# A nanobody against a Phytophthora histone methyltransferase

Let's begin with a phenylalanine. It sits in a loop of our target, the H3 lysine-79 specific histone-lysine N-methyltransferase of Phytophthora, and the nanobody gathers side chains around it from both its framework and its binding loops, the CDRs.

The target sequence, possibly a single domain of the enzyme: MPHRNAGELIPSGISSLLRELGGLCESDVFLDIGSGVGNVVVQVVLATNVAKALGVEVRQDLNDLGMKMIAKSVNSRRLLERSQLVCQDIMDMRISITPPYADATVVYWNNLLFEPRVIEFVKEELSGMFLLRKVVSSLNLCPRHRDLCHNAFCGAFKLEKVLYLPCSWKANLQQVFVYQSQ

The starting nanobody: QVQLVETGGGLVQPGGSLRLSCTASGFTFGDHRMNWVRQAPGKGLEWLSGIDADGGTTYYVDSVKGRFTISRDNAKNTLYLQMNSLQPDDTAVYFCARKDFDPGSGDRLRVYWGQGTQVTVSS

In silico complex, binder last:
């Protein structure tokens, strides 16, 4: 079995995603759940006018590497001003009510290898984030009929589109689900 | 033009109840999903509950499910939140809110809300 890490979108995949979202501006707060070394957060800060890009990663080694890379960047001033990486278990956070996470307007969540109980916890937190307009997920978060799903997420968001984007480990494309707030 | 006015807040002891009202004007109230959100001191905006335009479907976060009931009277342009079994961590400013997307700016979120009504749960 390969390592059970989910594939990561490569820079061209993230660029395509940002175009499909209609871009990010100074009124947006971006949140990457499972941010790893922070590559997506960095690209979002450098490629858009986003107010803030946040990353949450449970692995200390990945988060530390990301913070070192940001500090050494030729763009370190902009990155330090507009990004924040934190090493923490998402289950230990109340992102729906805790600034700056509660202010997120766009969430990117590469969740192919997340455990089901973590997925359901995060779905509930996302449902409570009133300013959240787009959720980008590697999994189909609402695969059942709405009438059979009592999860608040399925009422708060609808599937807008499905994308196939360049990634690091598959035959160059990863399926990505884009949800729009209702 | 859009106007939302929240009332019904106040001081209540733990375990008590309050009923919040929100009167809407300046838009066709019955065409829009409506929401209750709150903001506790030092916290972000927390969405609590929503109700579809016709009142047929309601939504709640888990933390208020079974304690709070959202409802609407489209003839009176009024949204309600019945809050039971209130606890100190329900202390917040409560807002009635309408959420729109601006198609001219890439589906940017535009939110209309009122001034809010303070709810304080303290013994």
């Amino acid at each position: 079995m390969p390592h059970r890490n989910a594939g990561e979108l490569i820079p061209s995949g993230i660029s395509s995603l940002l175009r499909e979202l209609g871009g990010l501006c100074e009124s947006d707060v971006f949140l990457d759940i499972g941010s790893g070394v922070g590559n997506v957060v960095v690209q979002v800060v450098l490629a858009t006018n986003v107010a803030k890009a946040l990353g949450v990663e449970v692995r200390q080694d990945l988060n530390d590497l990301g913070m070192k890379m940001i500090a050494k960047s030729v763009n370190s001033r902009r990155l330090l001003e507009r990004s924040q990486l934190v090493c923490q278990d998402i289950m230990d956070m109340r992102i729906s009510i805790t600034p700056p996470y509660a202010d997120a307007t766009v969430v990117y969540w590469n969740n192919l290898l997340f455990e089901p109980r973590v997925i359901e916890f995060v779905k509930e937190e996302l449902s409570g984030m009133f300013l959240l307009r787009k959720v980008v997920s590697s999994l189909n978060l609402c695969p059942r009929h709405r009438d059979l799903c009592h999860n608040a997420f399925c009422g708060a968001f609808k599937l807008e589109k499905v994308l196939y984007l360049p990634c690091s480990w598959k035959a160059n494309l990863q399926q990505v689900f884009v949800y729009q707030s209702q | 033009q859009v106007q939302l006015v929240e009332t019904g807040g106040g001081l209540v002891q733990p375990g008590g109840s309050l009923r919040l009202s929100c009167t809407a004007s300046g838009f066709t109230f019955g065409d829009h999903r409506m929401n209750w959100v709150r903001q506790a001191p030092g916290k972000g905006l927390e969405w609590l509950s929503g109700i579809d335009a016709d009142g047929g479907t309601t939504y709640y976060v888990d933390s208020v499910k079974g304690r709070f009931t959202i409802s609407r009277d489209n003839a009176k342009n009024t949204l309600y939140l019945q809050m039971n079994s209130l606890q100190p961590d329900d202390t917040a400013v409560y807002f009635c809110a309408r959420k729109d997307f601006d198609p001219g700016s890439g589906d940017r979120l535009r939110v209309y809300w009122g001034q809010g009504t303070q709810v304080t749960v303290s013994s």

Numbering runs sequentially along each chain, with no antibody scheme, making our phenylalanine Phe130. Every structure here, and every verdict on whether binding rises, falls or holds, is computed rather than measured. We compare each variant with the template, meaning the best design so far.

## Around the target's Phe130 and the neighboring loops

We start with K99H and R108N, both in CDR3. The binder's Lys99 lies against the target's Phe130 and hydrogen-bonds to its backbone and to Ser181. Its partner in this variant, Arg108, forms a salt bridge with the target's Asp28, hydrogen-bonds to the Gly23 backbone, and touches Cys25 and Arg133. Predicted affinity is much lower. The variant cannot be placed reliably; lost polar contacts are a plausible cause, but we cannot separate the two substitutions.

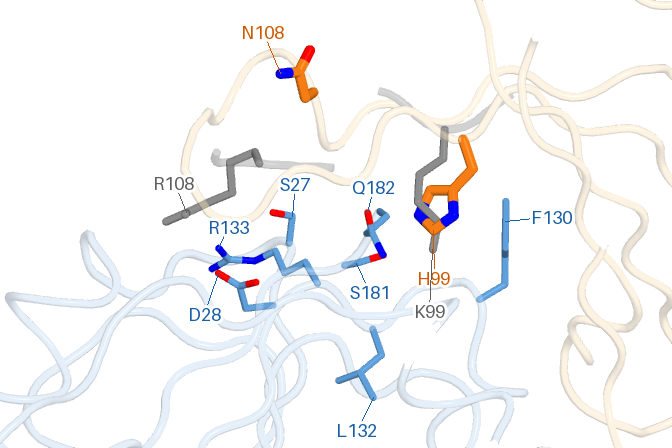
K99H and R108N are overlaid on the template's pose, with old side chains gray, new ones orange, and target residues, including Asp28, Phe130 and Ser181, blue. Here and below, any dashes link polar atoms that lie close in one sampled model; the description keeps to bonds found in a majority of the models.

Now take R108Y alone, replacing that same arginine beside the target's Asp28. Predicted affinity is essentially unchanged, and the template stays. Tyrosine gives up the salt bridge and hydrogen bond but still rests against Cys25 and Arg133. Perhaps ring packing and relief from repulsion by Arg133 offset the loss.

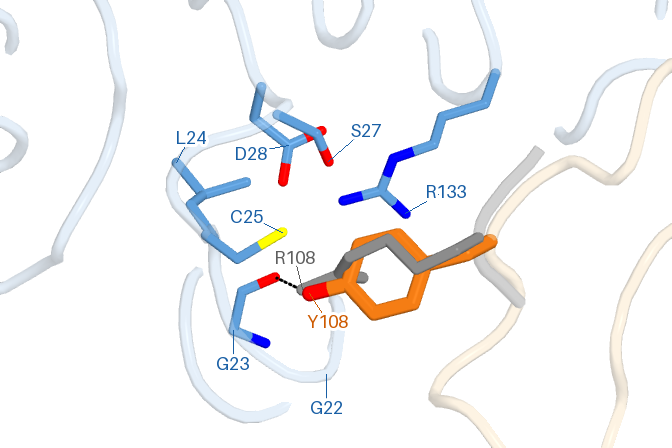
R108Y is shown with the target's Gly23, Cys25, Asp28 and Arg133.

N35Q lengthens a CDR1 side chain that touches the target's Phe130. This is computed to be unfavorable. No dependable binding geometry emerges, so we can only suspect that the extra methylene crowds the ring.

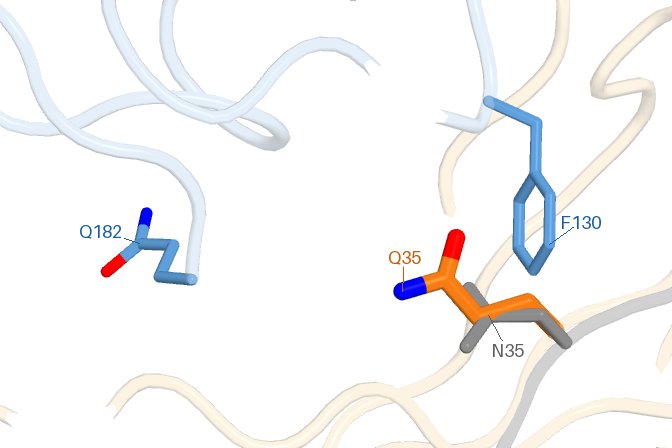
N35Q appears beside the target's Phe130 and Gln182.

Next come R33Q in CDR1 and Y59D in CDR2. The binder's Arg33 hydrogen-bonds to the target's Gly155 backbone, touches Gln182 and sits near Arg146, while the binder's Tyr59 leans on Gly155. This variant is a much poorer predicted binder. Its placement is uncertain, and either substitution could be responsible, possibly by loosening the hold on Gly155.

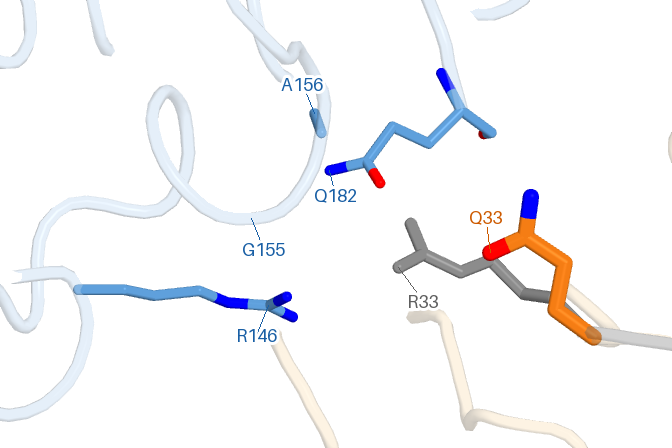
R33Q is overlaid on the template's pose near the target's Arg146, Gly155 and Gln182.

G30S changes a CDR1 glycine that has no consistent contact with the target. The substitution is computed to be about neutral, so we keep the template. Serine finds no lasting partner either, which probably explains the indifference.

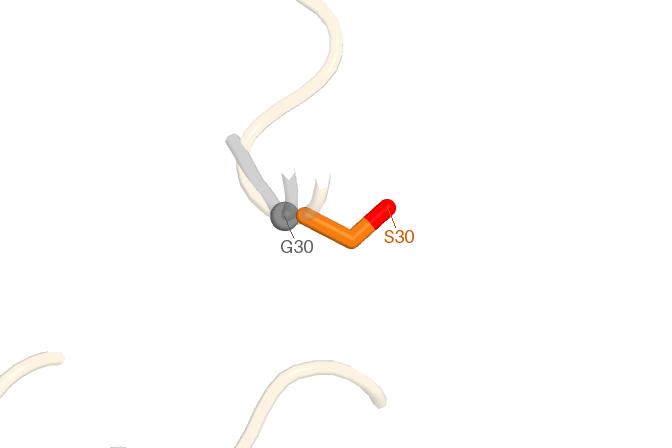
G30S is shown with no target residue near enough to draw.

## CDR3 along the target's Arg133 and Gln180

F101I replaces a CDR3 ring that rests against the target's Arg133, Gln180 and Ser181. Predicted affinity is higher, and this variant becomes the template. Isoleucine touches only Ser181 here, so the contacts alone don't explain the gain. A smaller hydrophobic side chain may simply fit more comfortably.

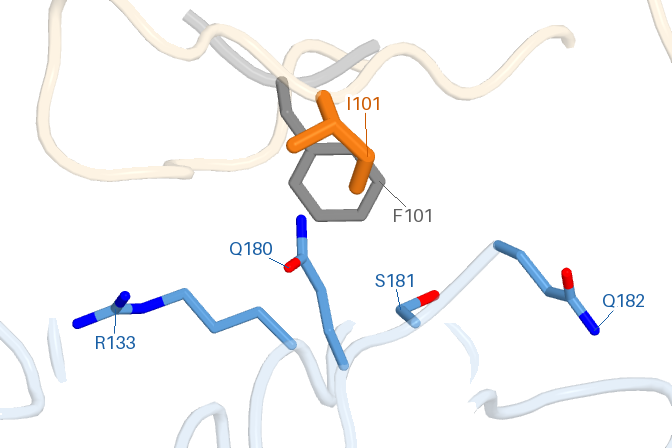
F101I is shown among the target's Arg133, Gln180, Ser181 and Gln182.

With G106F, we add a ring to a binder residue whose backbone hydrogen-bonds to the target's Arg133. Predicted affinity stays about level, and the template keeps its glycine. The hydrogen bond survives and the ring meets the target's Gly22, but the binder's Arg108 loses its packing against Arg133. Gain and loss may cancel.

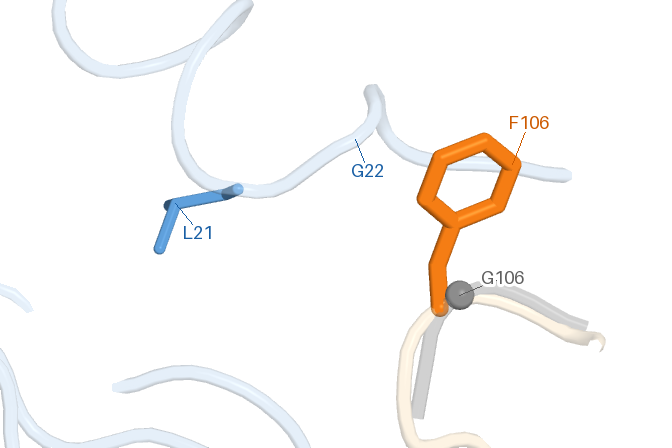
G106F appears with the target's Leu21 and Gly22.

L109Q puts an amide where the binder's leucine nestles against the target's Leu131 and Arg133. The result is a poorer predicted binder. Glutamine still touches Arg133 but trades packing on Leu131 for a hydrogen bond to its backbone, and the binder's Lys99, Ile101 and Arg108 all lose contacts. The new bond apparently cannot replace the hydrophobic fit.

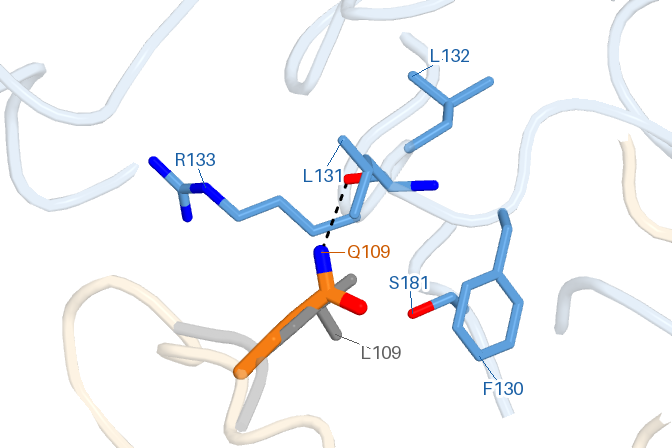
L109Q is shown near the target's Phe130, Leu131, Arg133 and Ser181.

Consider D107G. The binder's Asp107 forms a salt bridge with the target's Lys134, touches Gln180, and lies near the negatively charged Glu160. The substitution is computed to be favorable, and we carry it forward. The Gly107 backbone now hydrogen-bonds to Gln180, the neighboring Gly106 backbone bonds to Lys134, and the binder's Ile101 reaches the target's Gln182. Glycine likely lets the loop settle closer, while also removing repulsion from Glu160.

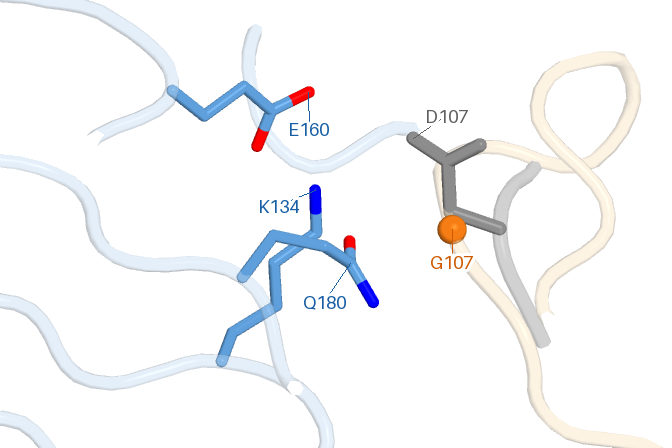
D107G appears with the target's Lys134, Glu160 and Gln180.

L109D brings a negative charge to the binder position that contacts the target's Leu131 and Arg133. Predicted affinity is far lower. We have no trustworthy complex to inspect, but as with glutamine, a polar group probably suits this patch badly, and burying a charge would cost more still.

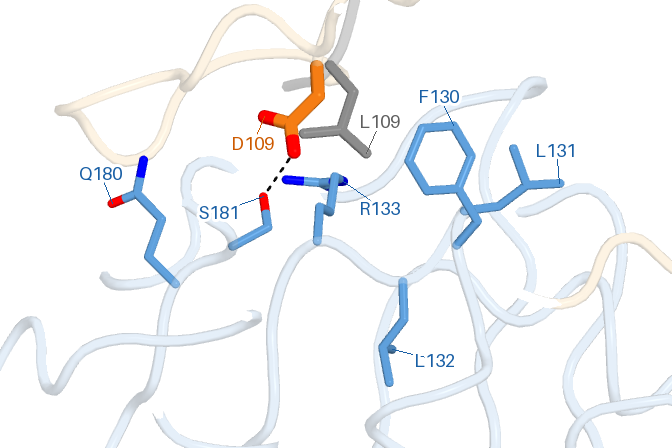
L109D is shown near the target's Phe130, Leu131 and Arg133.

In I101N, an amide replaces the isoleucine, which in this template lies along the target's Gln180, Ser181 and Gln182. This is computed to be unfavorable. Asparagine hydrogen-bonds to the Ser181 backbone but loses the packing. Being smaller than phenylalanine is evidently not enough; nonpolar character seems to matter too.

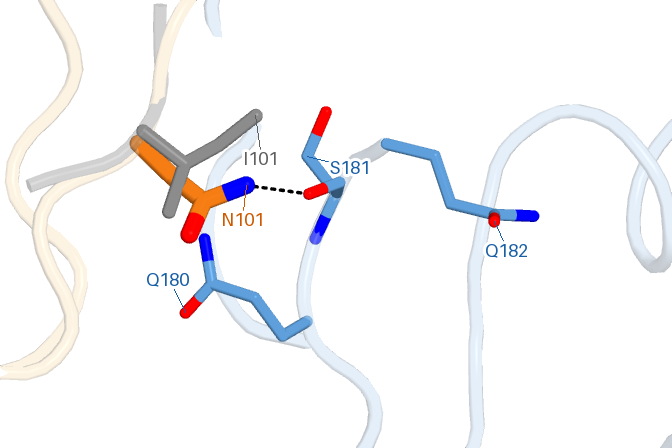
I101N appears beside the target's Gln180, Ser181 and Gln182.

## CDR3 between the target's Gly22 and Lys134

Now we pair G106F with V111I. The binder's Gly106 makes backbone hydrogen bonds to the target's Arg133 and Lys134, and its Val111 touches the target's Phe130. This variant is a better predicted binder and becomes the template. Phe106 preserves those bonds and lies against the target's Leu21 and Gly22, while Ile111 stays on Phe130. Added hydrophobic packing is a reasonable explanation, but we cannot assign the credit: G106F alone is neutral on an earlier template that still has Asp107, and V111I is untested alone.

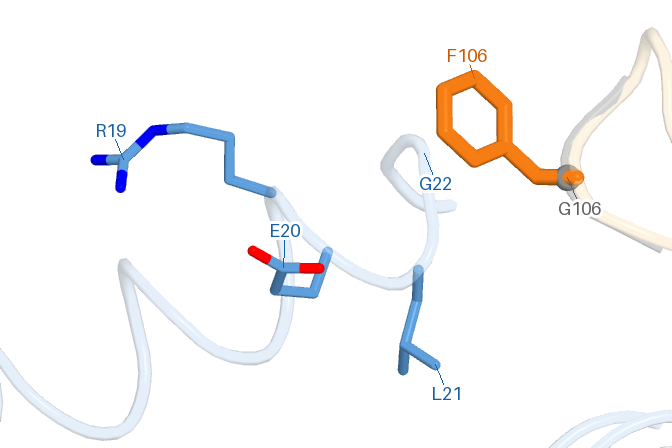
G106F is shown with the target's Arg19, Glu20, Leu21 and Gly22.

G107Q gives a side chain to the binder glycine whose backbone bonds to the target's Gln180. Predicted affinity is much lower. Glutamine hydrogen-bonds to the target's Lys134, Glu160 and Gln180, yet the binder's Phe106 loses both its contact with Leu21 and its backbone bond to Lys134. The new bonds seem to come at the cost of the loop's seating.

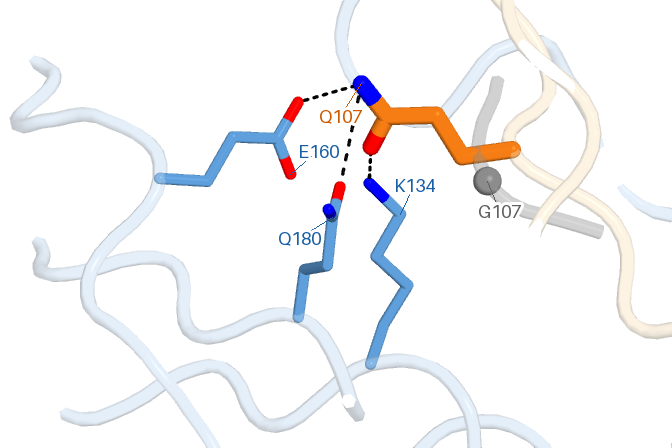
G107Q appears among the target's Lys134, Glu160 and Gln180.

What about G107A, which adds a methyl group to that same glycine beside the target's Gln180? It is computed to be strongly unfavorable. Alanine only grazes the target, the binder's Phe106 loses its bond to Lys134, and its Arg108 loses the bond to Gly23. With aspartate, glutamine and alanine all trailing glycine, the loop probably needs a close approach or backbone shape that side chains hinder.

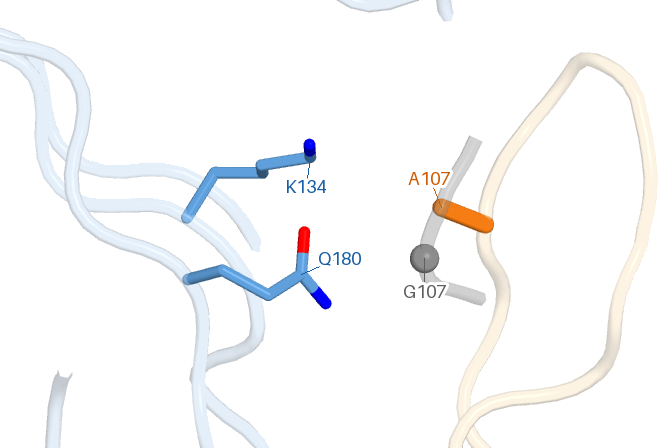
G107A is shown beside the target's Lys134 and Gln180.

R108L replaces the binder arginine that pairs with the target's Asp28, bonds to the Gly23 backbone and touches Arg133. We get a far poorer predicted binder. Leucine retains only the contact with Arg133. Tyrosine also gives up the polar contacts yet is tolerated, so perhaps its ring compensates by reaching Cys25, or perhaps this template depends more on arginine than the starting one does.

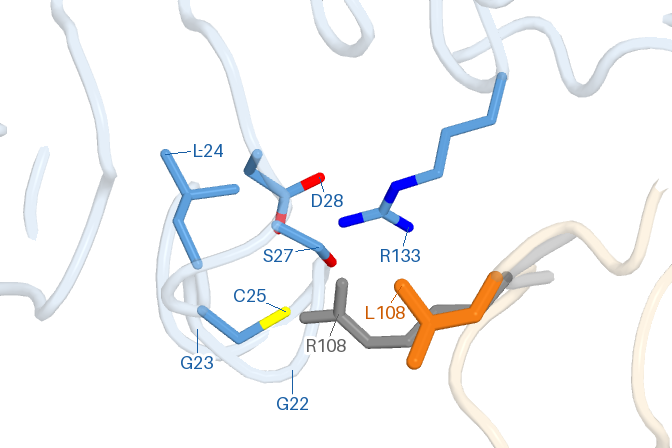
R108L appears with the target's Gly23, Cys25, Asp28 and Arg133.

## The interface as a whole

The best design carries F101I, G106F, D107G and V111I, all in CDR3. Its predicted affinity is much higher than that of the start, and its interface is modelled with confidence.

Its sequence: QVQLVETGGGLVQPGGSLRLSCTASGFTFGDHRMNWVRQAPGKGLEWLSGIDADGGTTYYVDSVKGRFTISRDNAKNTLYLQMNSLQPDDTAVYFCARKDIDPGSFGRLRIYWGQGTQVTVSS

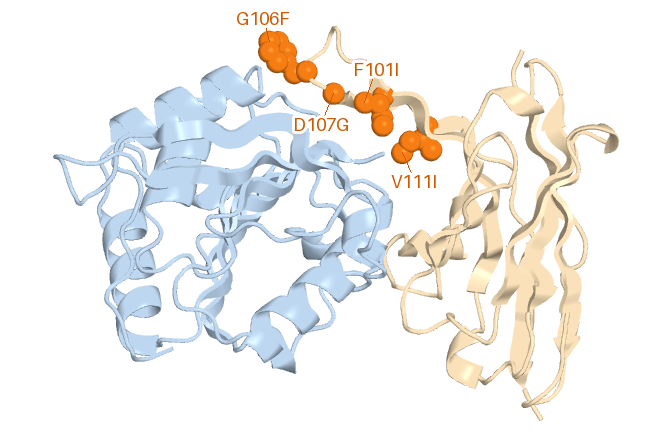
The whole complex shows the target in pale blue and the binder in pale orange, with side chains that differ from the start as orange spheres.

So what does this target want? The predictions favor a snug enclosure for its Phe130, built from the binder's Asn35, Val37, Trp47, Ala97, Lys99, Ile111 and Trp113. Alongside, the framework's Gly44 and Trp47 make backbone hydrogen bonds to the target's Ile97 and Gly128, though no variant tests these.

In CDR3, they favor a compact hydrophobic residue at 101, glycine at 107 and leucine at 109, with phenylalanine at 106 and isoleucine at 111 as a pair. Arginine suits 108, where tyrosine is tolerated in the starting design.

They disfavor polar replacements at 101 and 109, a side chain at 107, leucine at 108, a longer amide at 35, and the pairs K99H with R108N and R33Q with Y59D. Across these models, extra side-chain hydrogen bonds do not make up for lost hydrophobic packing and backbone contact.